Q: The target is a DUF4926 domain-containing protein from Nostocales, and the binder is a 71-residue minibinder.

Target: MTKSMPQLLDVVALTVDLPEYNLLRGQVGTIVELLADGAAFEVEFSDTNGQTYESVGLRPEQIMVLHFEPTSPNFVPEMVTA

Starting design: SAAIQAWHRRMARSKLDRMAEDLRRMRTASPGERRELRRQFDKDARTVQYGLRSLGEPDSPDGRELRRLTN

Predicted starting complex, target first:
């Protein structure tokens, strides 16, 4: 279990269309609650002004965590500066 | 990253605005509606608090507004 599971406040994109919610693959939201012991996530989708326009419970396969930096396999311990 | 930090700052601001509106609505809400508004308000408060801590900004203007709304 080395994969980082989706966590609270992760920014995610839909991997599927959800036409009953007028949501399309690629729309972006934020995980605001972990459900069912981490088996599901409440995701709030917001517009470009930051206003929530939909909130949906989703499964892990319906979302993709967005990373804006390379996911380097080479970890570097945090340096503590005095 | 700067983009993710900006996303979270916008989210925190938006939730603080919703929390303020929820307080106004609770004043005239039925008992059942008030309970739901309170649950949403409390969940939003925790989300904002956690997000501001992740940003390293718990004592920012948004952090002070969070405390004002929850006090």
């Amino acid at each position: 279990m080395t994969k980082s599971m989706p966590q609270l406040l992760d920014v995610v994109a839909l991997t599927v269309d959800l036409p009953e919610y007028n949501l399309l693959r690629g729309q972006v939201g934020t995980i605001v609650e972990l459900l069912a012991d981490g088996a599901a996530f409440e995701v709030e989708f917001s517009d470009t002004n930051g206003q929530t326009y939909e909130s949906v419970g989703l499964r892990p396969e319906q979302i993709m965590v967005l990373h804006f930096e390379p996911t380097s396999p080479n970890f570097v311990p945090e340096m503590v500066t005095a | 990253s700067a983009a993710i930090q900006a996303w979270h700052r916008r989210m925190a601001r938006s939730k603080l605005d919703r929390m303020a509106e929820d307080l106004r609505r609770m004043r005239t809400a039925s008992p059942g509606e008030r309970r739901e508004l309170r649950r949403q308000f409390d969940k939003d408060a925790r989300t904002v608090q956690y997000g501001l801590r992740s940003l390293g900004e718990p004592d920012s203007p948004d952090g002070r507004e969070l405390r004002r709304l929850t006090n």

How does the binder sit?

A: All structures and binding outcomes here are computed predictions, not laboratory measurements. On the binder's first helix, Ala3 and Ile4 meet target Phe68, Trp7 lies over target Val11, Val28 and Gly29, and Lys15 and Arg18 pair with target Glu44. On its second helix, Tyr50 rests against target Leu8 and Leu9.

Q: The first step is I4E and W7R. Ile4 touches target Phe68, and Trp7, besides packing, hydrogen-bonds to target Thr30. What happens?

A: Predicted binding is greatly reduced, with no reliable pose. Charged side chains probably suit this nonpolar patch poorly. The start remains the current lead.

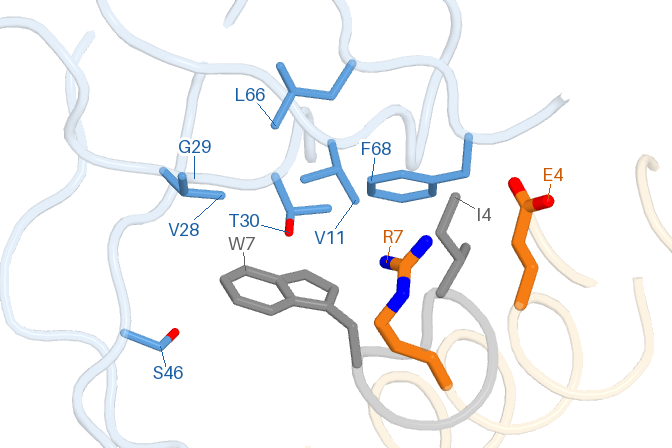
W7R and I4E near target Val11, Val28 and Phe68, with old side chains gray, new ones orange and target residues blue. Here and below, any dashes link polar atoms that lie close in one sampled model; the text follows the consensus of the predictions, so the two can differ.

Q: What about A3I and S14A? Ala3 touches target Phe68, and Ser14 hydrogen-bonds to the backbone of target Gly50.

A: Computed binding goes up, making this the current lead. Ile3 still meets target Phe68, while Ala14 loses the hydrogen bond and sits against target Gly50 and Gln51. Added nonpolar contact at either position may explain it.

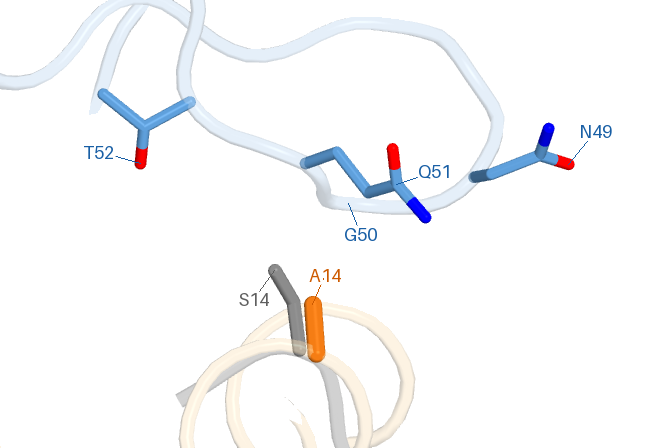
S14A beside target Gly50 and Gln51.

Q: And H8S, R18T and T47V? His8 hydrogen-bonds to target Leu9's backbone, Arg18 pairs with target Glu44, and second-helix Thr47 grazes target Leu9 and Val32.

A: This variant is predicted to bind much more weakly and has no dependable pose. Removing two polar anchors together may be responsible.

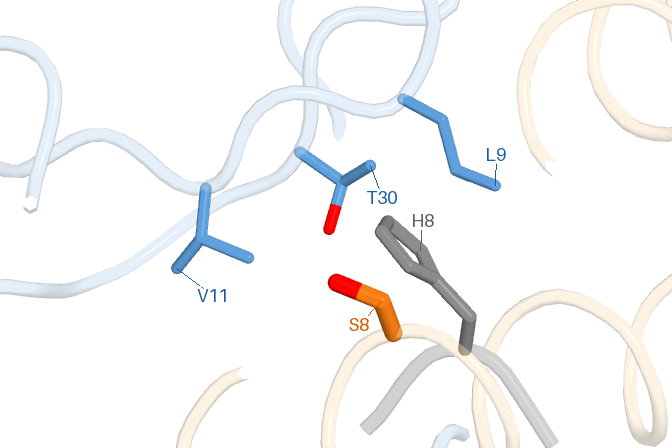
H8S near target Leu9, Val11 and Thr30.

Q: How do R10L, M11Y and A14V fare? Arg10 hydrogen-bonds to target Thr48's backbone, Met11 touches target Thr30, and Ala14 meets target Gly50 and Gln51.

A: Computed binding goes down sharply, leaving the placement uncertain. Leucine cannot make arginine's hydrogen bond, and the other two may crowd the target.

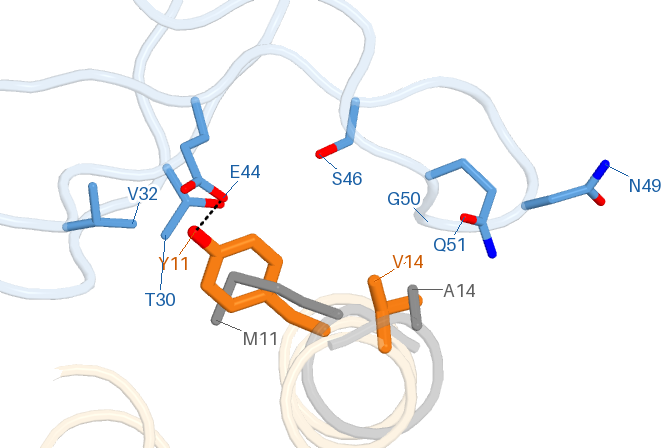
M11Y and A14V near target Thr30, Gly50 and Gln51.

Q: Next come I4F, W7I and Y50W. In the current lead, Ile4 touches target Val11 and Phe68, Trp7 covers the target strands around Val28, and Tyr50 meets target Leu8 and Leu9.

A: Predicted binding is reduced, and no clear pose emerges. All three remain hydrophobic, which suggests that shape matters too.

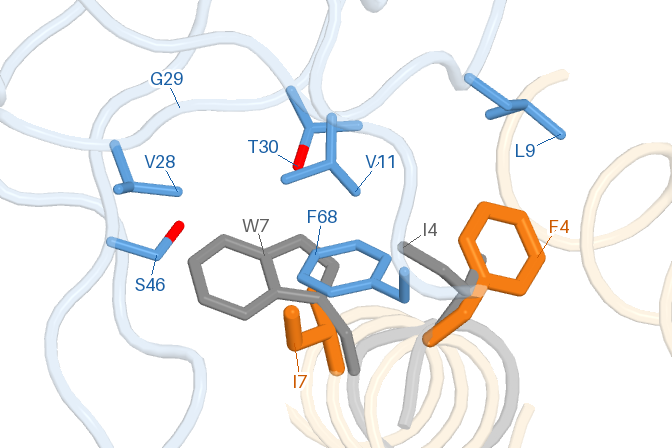
W7I and I4F near target Val11, Val28 and Phe68.

Q: What of S1A, I4W and A14Q? Ser1, before the first helix, touches target Glu69; Ile4 meets target Val11 and Phe68; Ala14 faces target Gly50 and Gln51.

A: The combination is computed to be unfavorable. Without a trustworthy pose, crowding by tryptophan or glutamine is only a guess.

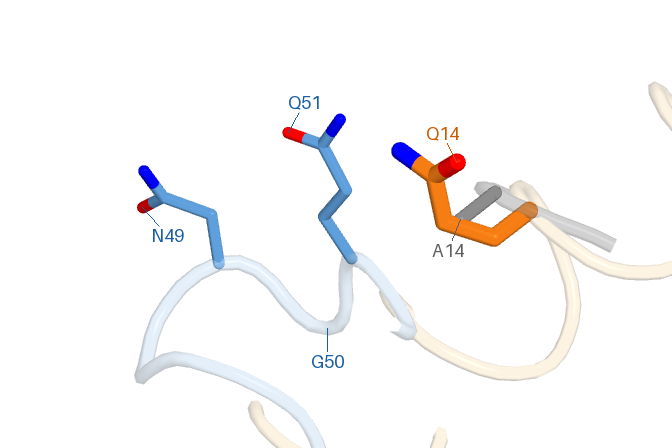
A14Q beside target Asn49, Gly50 and Gln51.

Q: And R18K with K43Y? Arg18 forms a salt bridge with target Glu44, and second-helix Lys43 with target Glu33.

A: Predicted binding is greatly reduced, with no settled pose. Tyrosine removes a positive charge facing an acidic patch, and lysine may lack arginine's reach.

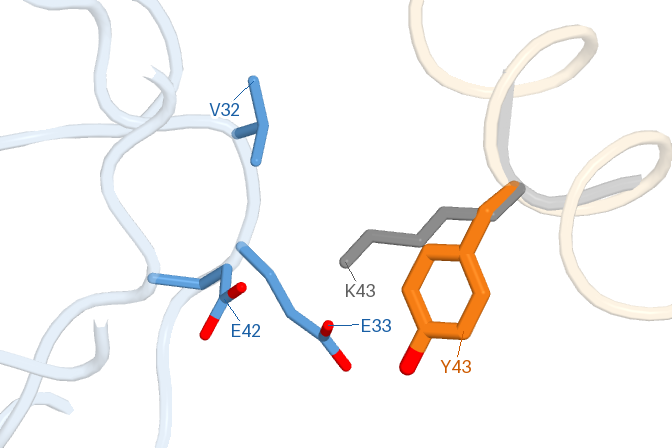
K43Y, laid onto the earlier design's pose, near target Val32, Glu33 and Glu42.

Q: What about M11L and G51L? Met11 rests on target Thr30, and second-helix Gly51 hardly reaches target Leu9.

A: This design is predicted to bind much more tightly and becomes the current lead. Leu11 still meets target Thr30, and Leu51 packs against target Leu9, although Trp7 loses target Gly29 and Arg18 loses target Glu44. Replacing glycine plausibly fills a gap and steadies the helix, but neither change is tested alone.

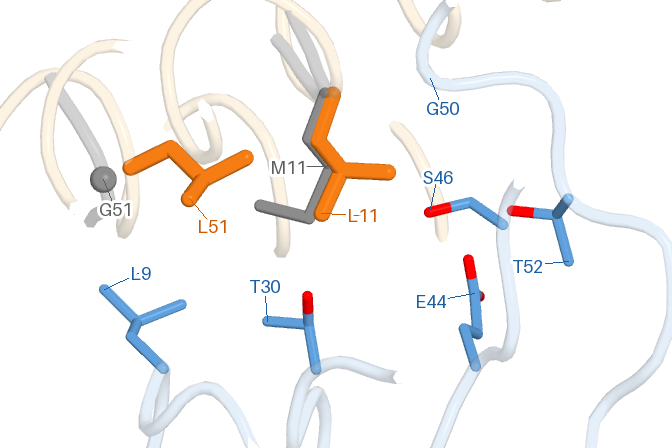
M11L and G51L near target Thr30 and Leu9.

Q: How about R10S and T47Y? Arg10 bonds to target Thr48's backbone, and Thr47 now rests on target Val32.

A: Computed binding goes down steeply. Ser10 only brushes the target loop. Tyr47 contacts target Val32 and Glu44, while Lys43 loses a salt bridge to target Glu42. The lost polar contacts may outweigh the added packing.

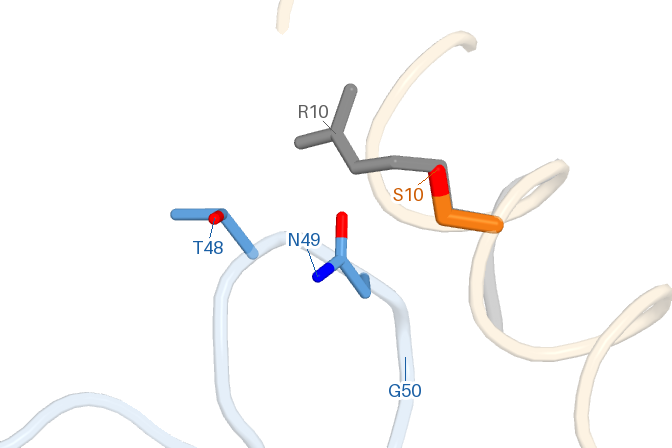
R10S beside target Thr48, Asn49 and Gly50.

Q: Then I4Q, L11F and L51F? Ile4 touches target Val11 and Phe68, Leu11 target Thr30, and Leu51 target Leu9.

A: Together they are computed to be strongly unfavorable. Those contacts persist, and Phe11 adds target Val32 and Glu44, so the contacts alone don't explain it.

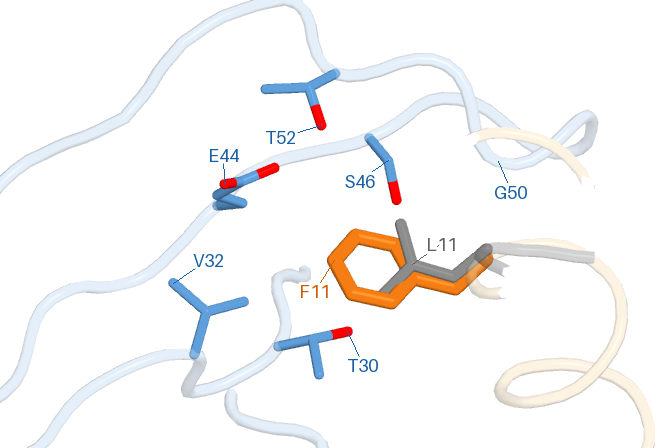
L11F near target Thr30, Val32 and Glu44.

Q: What do I4H and H8A do? Ile4 lies against target Val11 and Phe68, and His8 both touches and hydrogen-bonds to target Leu9.

A: The variant is predicted to bind far more weakly and cannot be placed reliably. Alanine cannot keep that hydrogen bond, and His4 may fit its nonpolar neighbors less well.

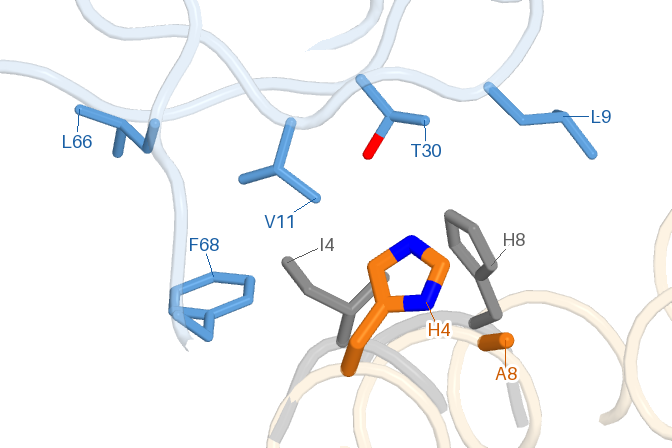
I4H and H8A near target Leu9, Val11 and Phe68.

Q: And H8K, A14S and T47K? His8 bonds to target Leu9, Ala14 meets target Gly50 and Gln51, and Thr47 touches target Val32.

A: Predicted binding is reduced. Ser14 bonds to target Gly50's backbone and Lys47 pairs with target Glu42 and Glu44, but Lys8 lacks histidine's hydrogen bond and Lys43 loses target Glu42. The new polar contacts may not repay the cost of shedding water.

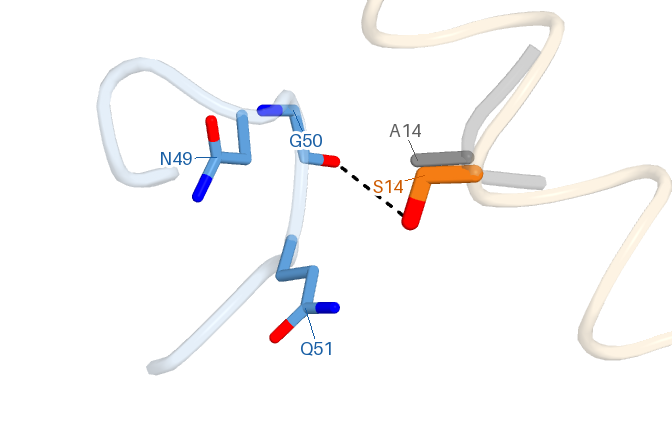
A14S beside target Asn49, Gly50 and Gln51.

Q: What about W7F and L51Y? Trp7 covers target Val11 and Val28 and bonds to target Thr30; Leu51 meets target Leu9.

A: Computed binding goes down a long way. Phe7 keeps only target Val11, while Tyr51 touches target Leu9 and Thr30. The smaller ring at position 7 may be costly, though Tyr51 could contribute.

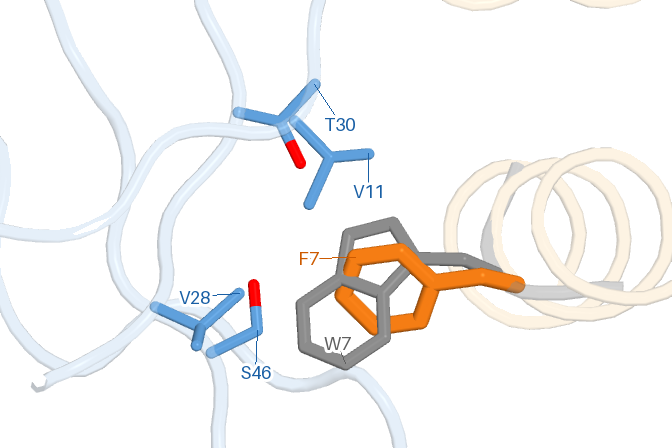
W7F near target Val11, Val28 and Thr30.

Q: Suppose W7F comes with K15N instead? Trp7 starts with those same contacts, and Lys15 pairs with target Glu44.

A: Predicted binding is again greatly reduced. Phe7 touches both target valines without the hydrogen bond, and Asn15 scarcely reaches target Glu44, which Arg18 regains. Both steps hint that tryptophan matters, though neither isolates it.

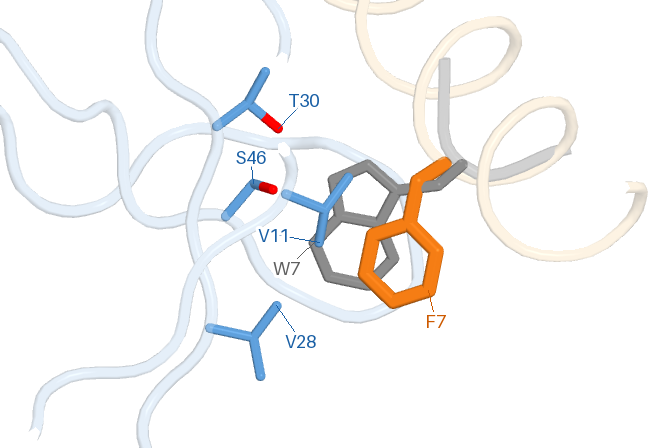
W7F among target Val11, Val28, Thr30 and Ser46.

Q: How do R10T, A14Y and K15H fare? Arg10 bonds to target Thr48, Ala14 meets target Gly50 and Gln51, and Lys15 pairs with target Glu44.

A: They are computed to be highly unfavorable. Thr10 only skims the target loop, Tyr14 meets target Gln51 and Thr52, and His15 hydrogen-bonds to target Glu44. Losing two positive charges against an acidic target is one likely cost.

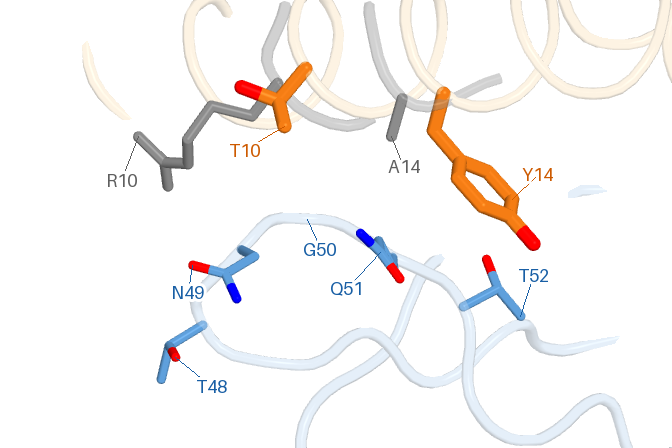
A14Y and R10T along the target loop from Thr48 to Thr52.

Q: And I4R with S54A? Ile4 touches target Val11 and Phe68, while second-helix Ser54 grazes target Leu9.

A: Predicted binding is essentially unchanged, so the current lead stays. Arg4 keeps target Phe68, bonds to target Leu9's backbone and pairs with target Asp10, perhaps offsetting lost packing. Ala54 remains marginal.

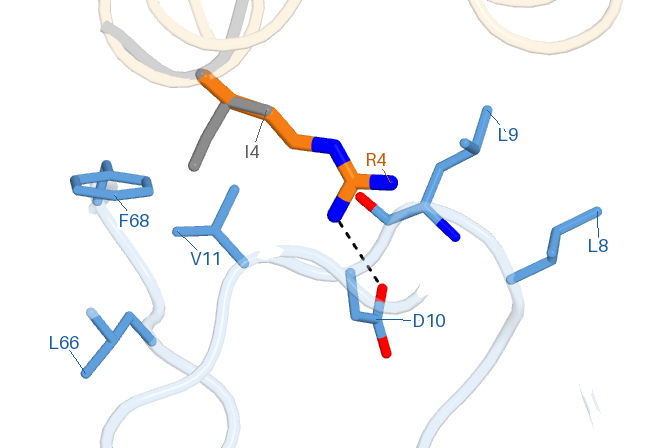
I4R near target Leu9, Asp10 and Phe68.

Q: What of I4L, L11M and Y50R? Ile4 meets target Val11 and Phe68, Leu11 target Thr30, and Tyr50 target Leu8 and Leu9.

A: Predicted binding is improved, and this becomes the current lead. All three keep those contacts. Met11 adds target Ser46 and Gly50, while Arg50 bonds to target Val32's backbone and pairs with target Glu33. Trp7 gains target Gly29 and Ser46 but loses its bond to target Thr30, and His8 leaves target Leu9. The gains presumably outweigh the losses, with no single change isolated.

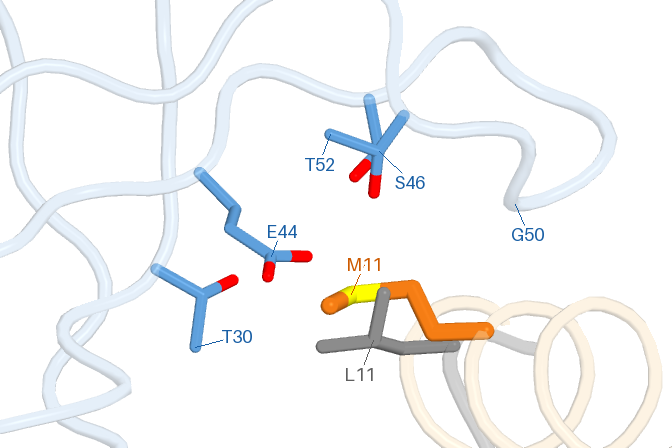
L11M near target Thr30, Ser46 and Gly50.

Q: How about R10Y and A14F? Arg10 bonds to target Thr48 and touches target Asn49; Ala14 meets target Gln51.

A: This design is predicted to bind much more weakly. Tyr10 makes no lasting contact, while Phe14 stays on target Gln51. Losing arginine's hold on the loop may matter, as may bulk at position 14.

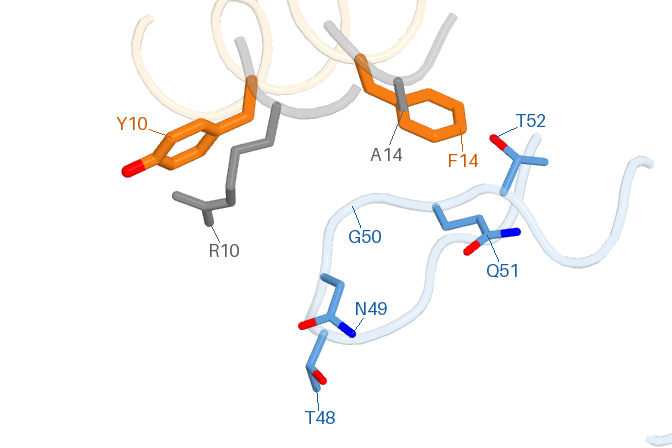
A14F and R10Y near target Thr48, Asn49 and Gln51.

Q: And S1N with M11H? Ser1 touches target Phe68 and Glu69, and Met11 lies against target Thr30, Ser46 and Gly50.

A: Computed binding goes down sharply. Asn1 keeps its neighbors, but His11 turns to hydrogen-bond with target Glu44, and Trp7 loses a bond to target Asp47's backbone. Giving up methionine's packing is a plausible cause.

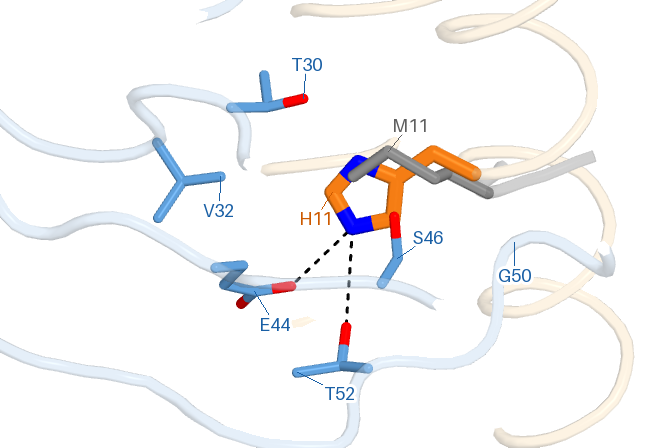
M11H near target Thr30, Glu44 and Ser46.

Q: Which design ranks best overall?

A: The one carrying A3I, I4L, S14A, Y50R and G51L, with Met11 restored. It has a confidently modelled interface and is predicted to bind far more tightly than the start.

Final design: SAILQAWHRRMARAKLDRMAEDLRRMRTASPGERRELRRQFDKDARTVQRLLRSLGEPDSPDGRELRRLTN

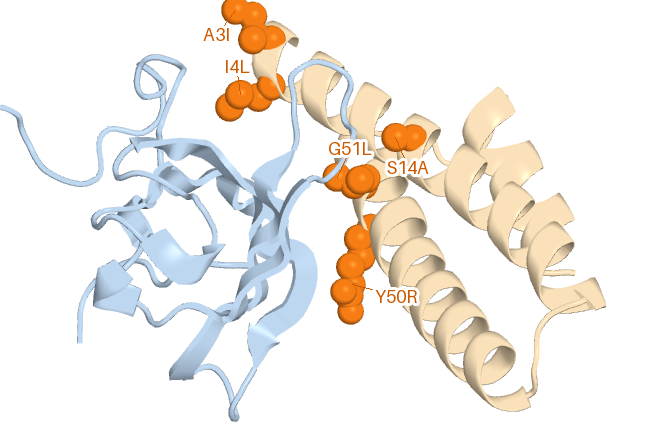
The final complex, with the target pale blue, the binder pale orange and side chains that differ from the start as orange spheres.

Q: So what does this target want from a binder?

A: Because changes come in groups, each preference is an inference. On the first helix, the predictions favor aliphatic residues at 3 and 4 against target Phe68, although arginine appears tolerated at 4. They favor Trp7 over the target's valines, His8 beside it, and methionine or leucine at 11 on target Thr30. Arg10 and a small Ala14 suit the target loop from Thr48 to Gln51.

On the second helix, they favor Leu51 on target Leu9, compact Thr47 on target Val32, and Arg50 spanning the target's leucines and Glu33. Lys15 and Lys43 complement target Glu42 and Glu44.

The predictions disfavor combinations that replace Trp7, His8 or Arg10, enlarge Ala14, put rings at 11 or 51, or strip positive charge from beside the target's glutamates.